Side-chain replacements in a nanobody against a MoaB/Mog domain-containing protein

The surface that this nanobody covers on its target, a MoaB/Mog domain-containing protein, is built from helices with an adjoining stretch of loop and strand. Tyrosine, methionine and leucine side chains lie there among many acidic ones.

Target sequence: MKTEIICVGTELLVGDIVNTNAQYISAKLTNIGIDLYYQTTVGDNYGRLMECLENAFKRVDLVITTGGLGPTVDDITKEVVADYFGEELEVIERYYDLIVKKYNERGFGEVASGGRKEASILKNSELLDNEVGLAPGFFYEKDNKKIIVLPGPPREMTWMVDNQVLPLLKKYSNDILLMKTLEIKGVPEGKIDDRLKDYFEMSNPTVAPYAKEGCVHVRIAMKGDRGSTDYLIAEIDKIVNEIIKIYPQAEEIKEE

Starting binder sequence: QLQLVESGGGLVQAGGSMRLSCAASGTIDDYIMGWHRQAPGKQRELVARIVITVTQYDDSVKGRFTISRDNTKNTVYLQMNSLKVEDTAVYYCAAKLLRGRAGLNPPTYWGQGTQVTVSS

Co-folded model of the target and the binder:
């Protein structure tokens, strides 16, 4: 399943914050063997986000958005997604009740006009619960296009990914990614590249060099069925052993 | 309130072509514009829509129909080629605000429709 992440927020474009959401989602998708092909950052602009969705669905099956789910006029993600799919928004009453309760507890008076939008998801979508904040996420599928819509605040997003998104996505992928890393000291990266060229051209397992201070790391990774873990390890170990025959000084290290 | 008037419908032989027009009473720049159709005894169904520059089509008309808009004339078109008998329906122009503060789901404004009849 091919995937693109779209991070929505003007603060990301102007560099006010680091985009830790994309990094977190990317790492989690990689661990369950979901192919991430694109990361896109876009501001809080209706037309530009609409274009991002259209371009993404020409090239991927799954779009994951993060940001733009709050109650303000600049929080446009739900509206753009609704208009892209031609679907209505539906208020989730228990989430609206939480917003009302918070306003009452703080003495703020009537809930702001954007409170119903904040509590809404796409009609005919699957609710993604948000234990941390006030805005639910959702999963929507139509015409072989899949979209997961996540909040922007990192604590809300990370909780929702771990507790809602990953369990959901495992239904669509039986894959796992396994890897081992060899550390090779005392050999220039260029010579390793020349000697291991045929390995670096492999597609599965993949073999990739990483230059480090004083050494080169060679990562062997294999994607396959979650039920075939012993086979995947055996195939990785074949490549590891072949490289150790070429570079007897190579040592397996643990990935961080 | 935006008012929509369709034109260009009529009788056409199968395999023929027809162009529908929808004139709006005001600026359409901020609207999702679309064409829907309703065949006898069936529910109204989406045919084509245009969201800014993004065009979307029902599978039954892809490659045969083209939606376009001219914002300077406040007009939306549906070019229909390779017409089939099953394309026979009343065709409605639709407009819905892209975004607004008026509510969660902005209302859709509809034209009165124009009949398209495809004979065998």
């Amino acid at each position: 399943m091919k995937t693109e992440i779209i991070c929505v927020g003007t603060e990301l474009l102007v560099g006010d914050i680091v985009n830790t959401n994309a990094q977190y989602i990317s790492a989690k998708l990689t661990n369950i063997g979901i192919d991430l092909y694109y990361q896109t950052t876009v501001g809080d602009n209706y037309g530009r986000l609409m274009e991002c969705l259209e371009n993404a669905f020409k090239r991927v099956d799954l779009v994951i958005t993060t940001g733009g789910l709050g109650p303000t006029v600049d929080d446009i993600t739900k509206e753009v997604v609704a208009d892209y799919f031609g679907e209505e928004l539906e208020v989730i009453e228990r989430y609206y009740d939480l917003i009302v309760k918070k306003y009452n507890e703080r003495g703020f008076g009537e809930v702001a006009s954007g409170g119903r939008k904040e509590a809404s998801i796409l009609k005919n979508s699957e609710l993604l619960d948000n234990e941390v904040g006030l805005a639910p996420g959702f999963f929507y599928e139509k015409d072989n296009k899949k979209i997961i819509v996540l909040p922007g605040p990192p604590r809300e997003m990370t909780w929702m990914v771990d507790n809602q998104v990953l369990p959901l996505l495992k239904k669509y992928s039986n894959d796992i990614l396994l890897m081992k890393t060899l550390e090779i000291k005392g050999v220039p990266e260029g010579k390793i590249d020349d000697r291991l060229k045929d390995y670096f051209e492999m597609s599965n397992p993949t073999v990739a060099p990483y230059a480090k201070e004083g050494c080169v790391h060679v990562r062997i990774a294999m994607k396959g069925d979650r039920g075939s873990t012993d086979y995947l390890i055996a195939e990785i170990d074949k490549i590891v052993n072949e490289i150790i025959k070429i570079y007897p000084q190579a040592e397996e290290i643990k990935e961080e | 309130q935006l008012q929509l008037v369709e034109s260009g419908g009529g009788l056409v032989q199968a395999g023929g072509s027809m162009r529908l027009s929808c004139a709006a009473s005001g600026t359409i720049d901020d609207y999702i514009m679309g064409w829907h159709r309703q065949a006898p005894g069936k529910q109204r169904e989406l045919v084509a829509r245009i969201v800014i520059t993004v065009t979307q089509y029902d599978d039954s008309v892809k490659g045969r129909f083209t939606i376009s808009r001219d914002n300077t004339k406040n007009t939306v078109y549906l070019q229909m080629n390779s017409l089939k008998v099953e394309d026979t329906a009343v065709y409605y122009c639709a407009a819905k605000l892209l975004r607004g503060r008026a509510g969660l789901n902005p209302p859709t404004y509809w034209g009165q429709g124009t009949q398209v009849t495809v004979s065998s």

Every structure and every verdict on binding here comes from computation, not from experiment. Numbering is sequential along each chain and follows no antibody scheme. Target residues are always labelled as such, and all others belong to the binder. Each mutant is compared with the reference, the best design up to that point, which is initially the starting binder.

1. I32->T/L98->H changes a CDR1 isoleucine resting on target D83 and a CDR3 leucine lying against target Y46. If these replacements are made, the binder is predicted to bind the target far worse. H98 still meets target Y46, now joined by V51, but T32 has no lasting contact. Lost nonpolar packing is a likely cause, though the two effects cannot be separated.

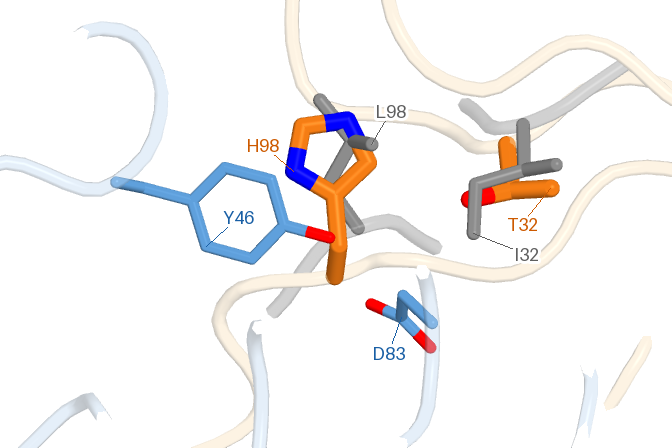
I32->T/L98->H beside target Y46 and D83, with old side chains gray, new ones orange and target residues blue. These views use one predicted model apiece and draw its polar contacts as dashes; only those that persist from model to model count as bonds in the text.

2. K96->R/L98->F alters two CDR3 residues, a lysine with no stable target contact and the leucine on target Y46. Here the pair raises predicted binding, and the mutant becomes the reference. F98 keeps the contact with target Y46, while R96 only grazes target E88. An aromatic ring may cover the tyrosine better than leucine does, although R96 could also contribute.

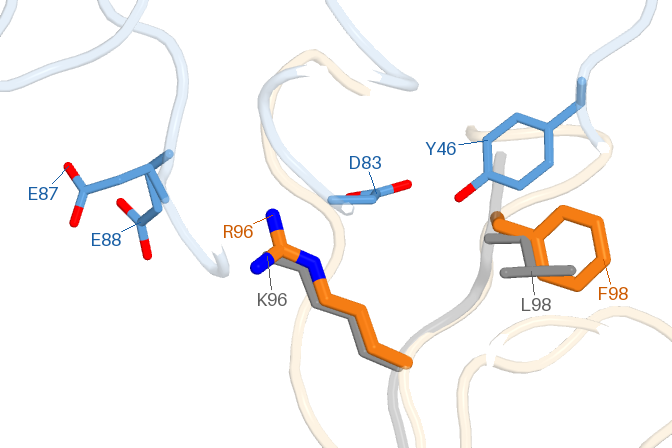
K96->R/L98->F with target Y46, D83, E87 and E88.

3. Q56->Y/R101->H replaces a CDR2 glutamine hydrogen-bonded to the backbone of target Y84, and a CDR3 arginine that lies on target E79 and forms a salt bridge with target D83. If this is applied to the binder, binding is expected to go down. Neither new residue holds a contact. Histidine, shorter and mostly uncharged, probably cannot stand in for arginine at this acidic patch.

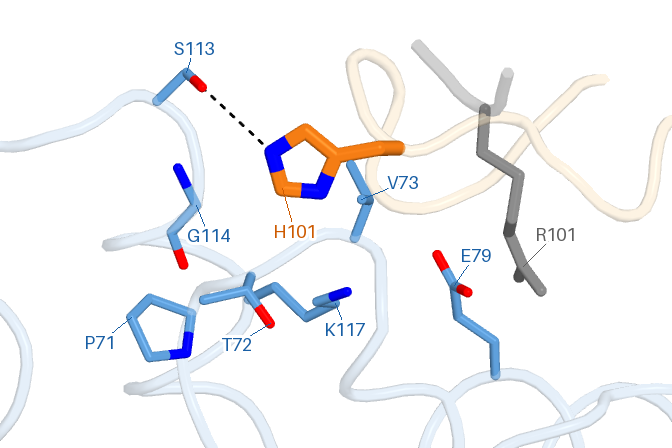
R101->H near target E79 and K117, with the reference binder laid onto the mutant's pose.

4. V51->Y/Q56->L changes the CDR2 valine touching target Y46 and M50, and the glutamine bonded to the backbone of target Y84. The predicted direction for binding is steeply downward. The mutant cannot be placed reliably on the target, so its contacts are unknown. Tyrosine may be too bulky at 51, and a leucine side chain cannot form hydrogen bonds.

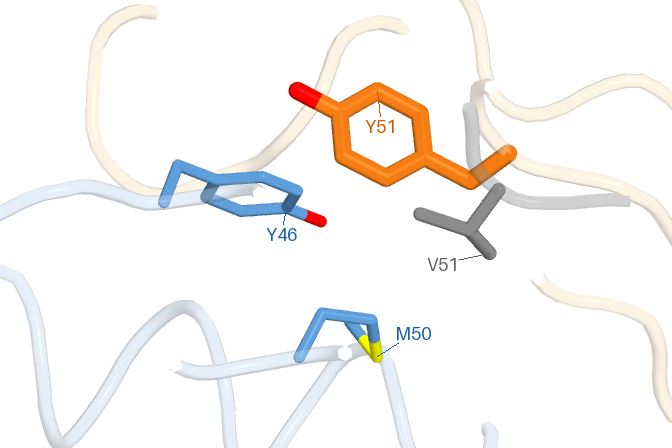
V51->Y laid onto the reference pose beside target Y46 and M50.

5. I52->Y/N105->D involves a CDR2 isoleucine on target Y46 and a CDR3 asparagine that lies along target E88 and L89, hydrogen-bonding to the latter's backbone. With both installed, the nanobody is modelled as a far inferior binder. No dependable pose emerges to explain why. Aspartate does lack asparagine's hydrogen-bond donor, and its charge might be repelled by target E88.

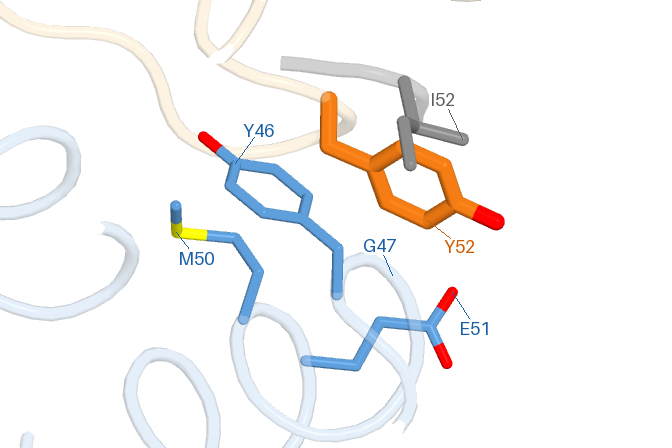
I52->Y with target Y46, G47, M50 and E51.

6. V54->F/N105->L replaces the CDR2 valine against target M50 and E54, and the asparagine bonded to the backbone of target L89. If these changes are made, the binder is expected to bind much worse. Its position on the target is uncertain, so crowding at 54 and a missing hydrogen bond at 105 are only plausible explanations.

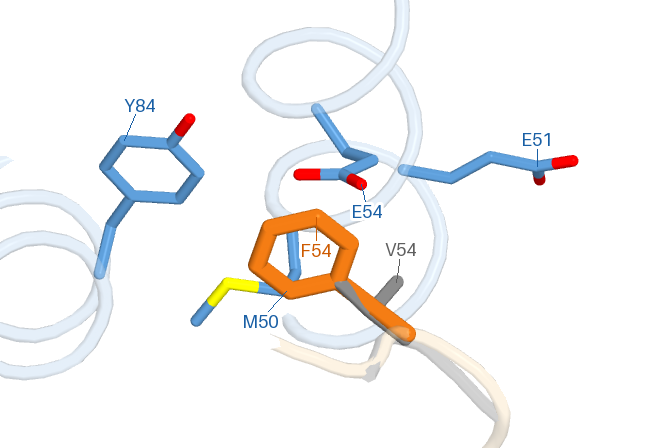
V54->F laid onto the reference pose among target M50, E51, E54 and Y84.

7. V51->L/L104->F enlarges the valine on target Y46 and M50, and a CDR3 leucine nestled among target L89, E90, K117 and S120. Here the replacements sharply lower computed binding. L51 keeps target M50 but loses target Y46, while F104 trades target E90 for target V91. Both side chains remain hydrophobic, which suggests that shape matters at one or both sites.

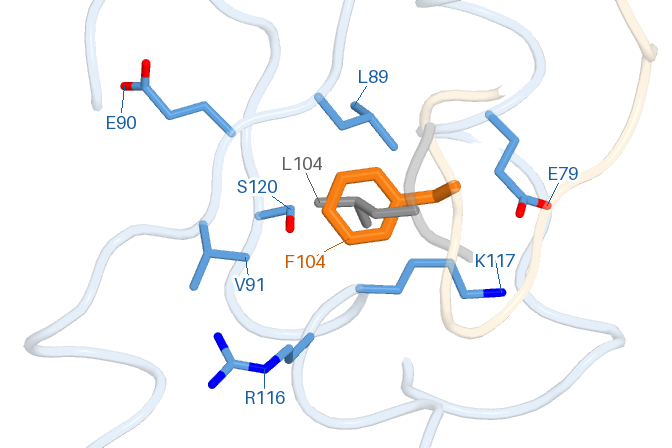
L104->F among target L89, E90, V91, K117 and S120.

8. F98->N/N105->D changes the ring on target Y46 and the asparagine along target E88 and L89. If the pair is applied, predicted binding goes far down. The binder adopts a different pose, with N98 just brushing target N45 and G47 and D105 holding no contact. The old residues probably help to fix the orientation of CDR3.

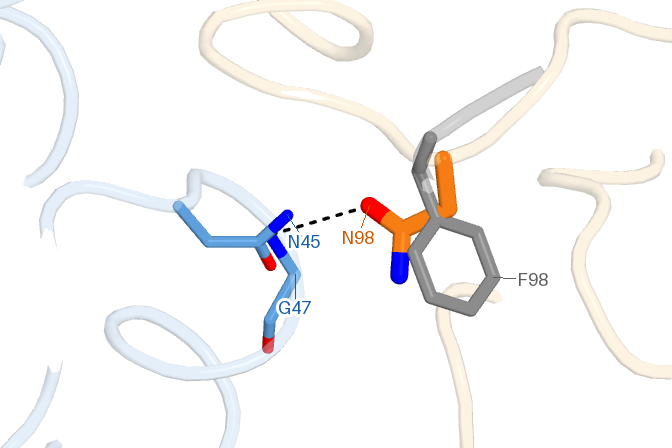
F98->N near target N45 and G47, with the reference binder laid onto the mutant's pose.

9. L104->S/N105->R replaces neighbours that together cover target E88, L89, E90, K117 and S120. For modelled binding, the direction is strongly downward. S104 loses touch, R105 forms a salt bridge with target E88, and the pose shifts. T53 gains a hydrogen bond to target E54, V54 meets target Y84 and R96 pairs with target D83, while R49 releases the backbone of target Y84. These gains apparently cannot repay the lost leucine packing and backbone bonds.

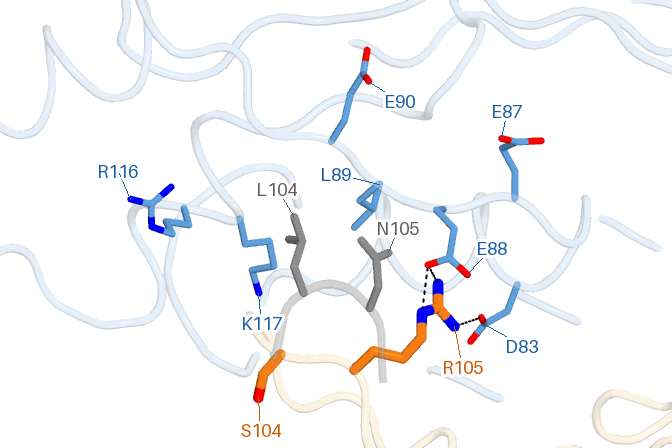
L104->S/N105->R with target E88, L89, E90 and K117.

10. V54->N/L97->E changes the valine on target M50 and E54, and a CDR3 leucine with no persistent target contact. With these installed, the prediction is a much inferior binder. N54 touches target E54 and Y84, with a backbone hydrogen bond to the former, and E97 stays out of contact. I52 also reaches target M50, and T53 bonds to target E54. The added contacts do not explain the drop, which may reflect lost nonpolar surface or extra negative charge near an acidic target.

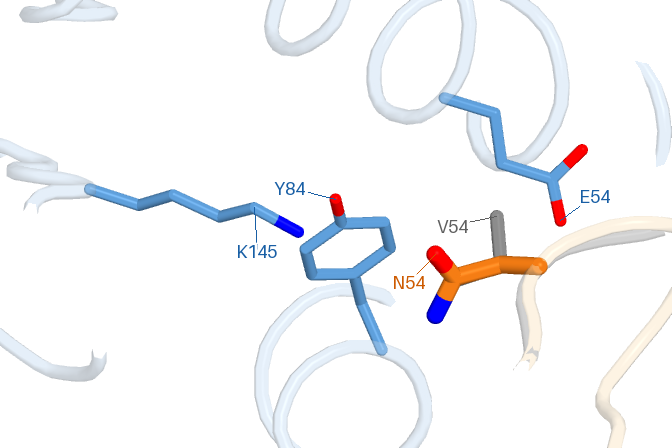
V54->N near target E54, Y84 and K145, with the reference binder laid onto the mutant's pose.

11. I52->S/Q56->M replaces the isoleucine on target Y46 and the glutamine bonded to the backbone of target Y84. If both are made, the binder is predicted to bind far worse. S52 makes no lasting contact, M56 lies against target M50 and Y84, and R96 gains a salt bridge with target D83. The lost packing and hydrogen bond seem to outweigh these additions.

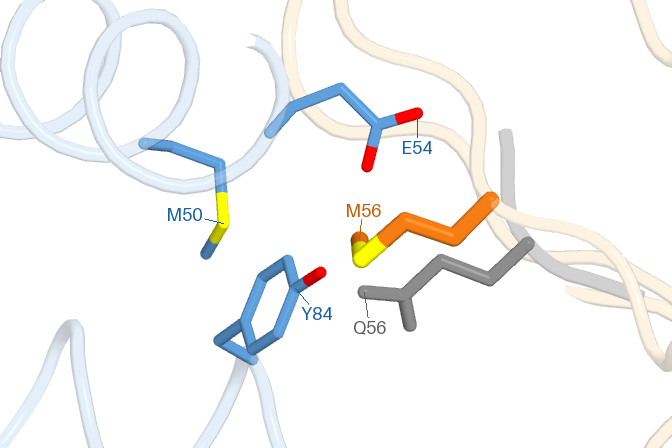
Q56->M with target M50, E54 and Y84.

12. V51->Y/F98->S changes two residues that touch target Y46, the valine also meeting target M50. Here the combination greatly lowers expected binding. The model settles on no trustworthy pose. One reading is that a ring at 51 cannot substitute for the ring at 98.

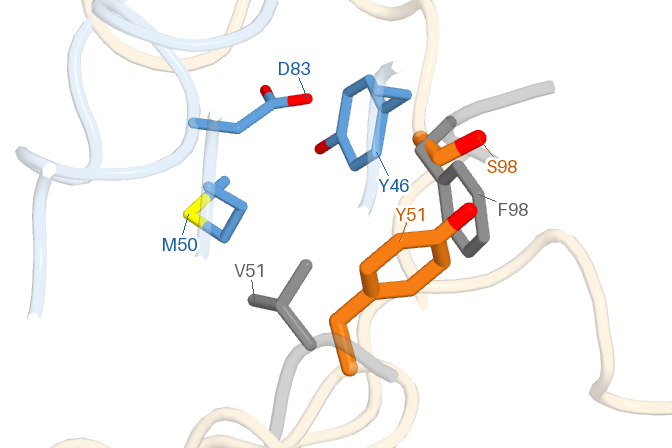
V51->Y/F98->S laid onto the reference pose beside target Y46, M50 and D83.

13. F98->V/N105->K replaces the phenylalanine on target Y46 and the asparagine bonded to the backbone of target L89. If this is applied to the binder, computed binding falls steeply. The pose is too uncertain to show contacts. Valine may be too short to cover the tyrosine, and lysine, despite a suitable charge, may not reproduce asparagine's bonding geometry.

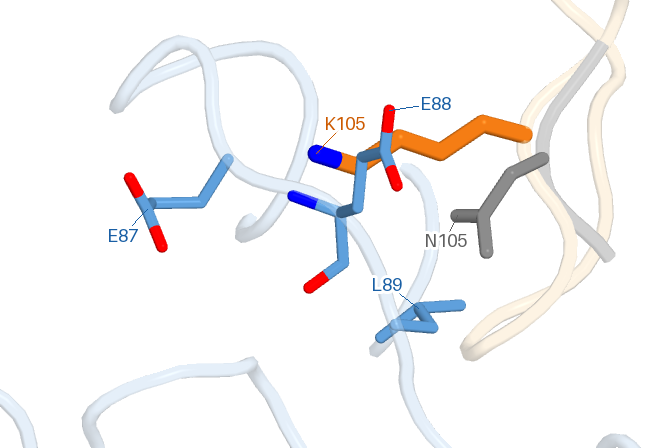
N105->K laid onto the reference pose beside target E87, E88 and L89.

14. R49->K/V51->I changes a CDR2 arginine hydrogen-bonded to the backbone of target D83 and Y84, and the valine on target Y46 and M50. The predicted direction for binding is upward, and this mutant, which retains R96 and F98, becomes the reference. K49 keeps only the bond to target D83, and I51 touches the same residues as valine did. Isoleucine may fill the space more fully while keeping valine's branch near the backbone, which leucine and tyrosine lack. Neither replacement is tested alone, however.

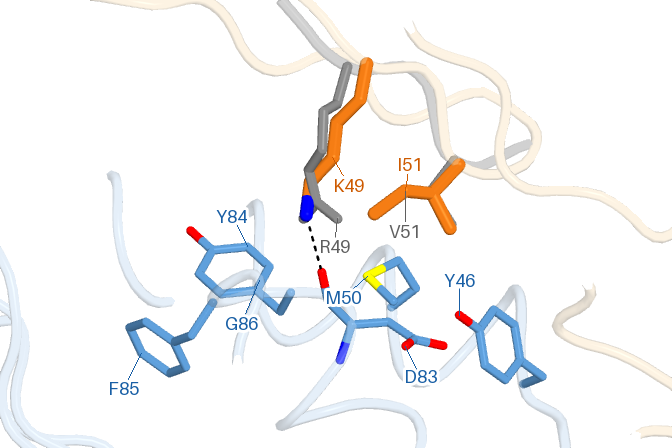
R49->K/V51->I with target Y46, M50, D83 and Y84.

15. V54->S/F98->M replaces the valine that now touches target M50, E51 and E54, and the ring on target Y46. With the pair installed, the binder is expected to prove far inferior. S54 hydrogen-bonds to target E54, and M98 still meets target Y46. K49 bonds to the backbone of target Y84 and the G100 backbone to target E79, but T53 loses its bond to target E51. The new polar contacts seem a poor exchange for valine and aromatic packing.

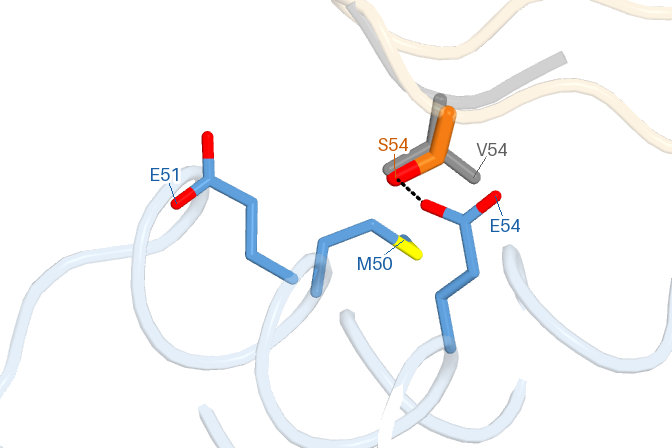
V54->S with target M50, E51 and E54.

16. L104->G/N105->D changes the leucine among target L89, E90, K117 and S120, and the asparagine that touches target E88 and bonds to the backbone of target L89. If these replacements are made, the binder is modelled to bind much worse. No reliable placement is found. Removing both the leucine side chain and the amide donor probably leaves this part of CDR3 unanchored.

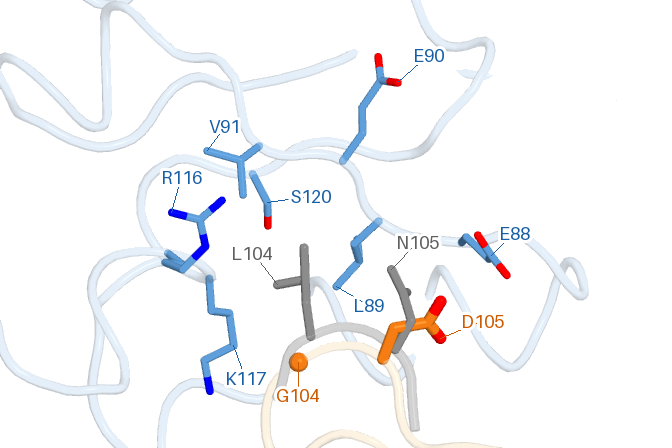
L104->G/N105->D laid onto the reference pose near target E88, L89, E90, K117 and S120.

17. K49->N/N105->W replaces residues that hydrogen-bond to the backbone of target D83 and L89, respectively. Here the changes sharply lower predicted binding. N49 has no stable contact, and W105 only skims target E88, L89 and V91. Asparagine is probably too short at 49, and tryptophan poorly shaped for the bond at 105.

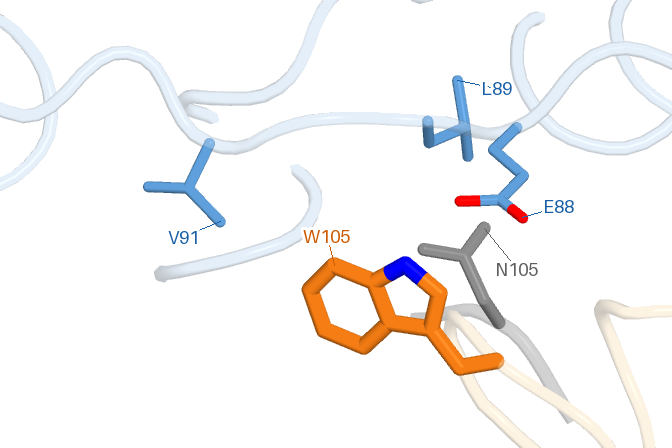
N105->W with target E88, L89 and V91.

The best design overall is mutant 14, which carries R49->K/V51->I/K96->R/L98->F. It is predicted to bind far better than the starting binder, and its interface is modelled with confidence.

Final binder sequence: QLQLVESGGGLVQAGGSMRLSCAASGTIDDYIMGWHRQAPGKQRELVAKIIITVTQYDDSVKGRFTISRDNTKNTVYLQMNSLKVEDTAVYYCAARLFRGRAGLNPPTYWGQGTQVTVSS

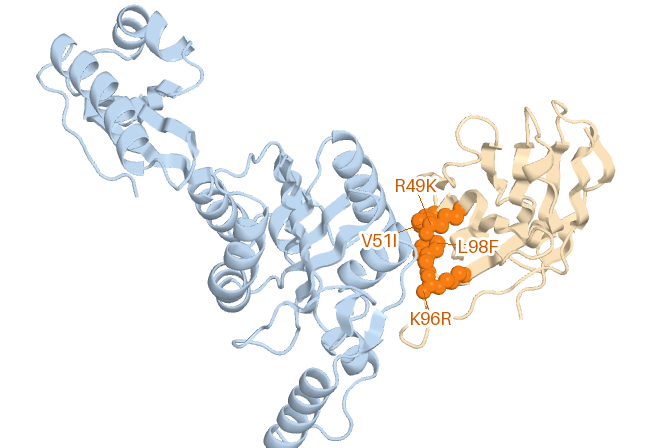
The whole final complex, with the target pale blue, the binder pale orange and the side chains that differ from the start as orange spheres.

Against this target, the predictions favor closely fitted nonpolar side chains over target Y46 and M50: isoleucine at 51 and 52, valine at 54 and phenylalanine at 98. They also favor keeping L104 between target L89 and K117, and I32 against target D83. Around this packing, they favor side chains that can hydrogen-bond to the target backbone, namely K49 to target D83, Q56 to target Y84 and N105 to target L89. A long, positive side chain suits position 101, where arginine forms salt bridges with target E79 and D83, and T53 adds a hydrogen bond to target E51.

The predictions disfavor small or polar residues at the packing positions, aromatic rings at 51, 52, 54 or 104, added negative charge in CDR3, and giving up N105 or Q56. Because all replacements come in pairs, each single-position preference is an inference. Overall, the computed gains come from modest changes in size or shape that preserve each position's chemistry.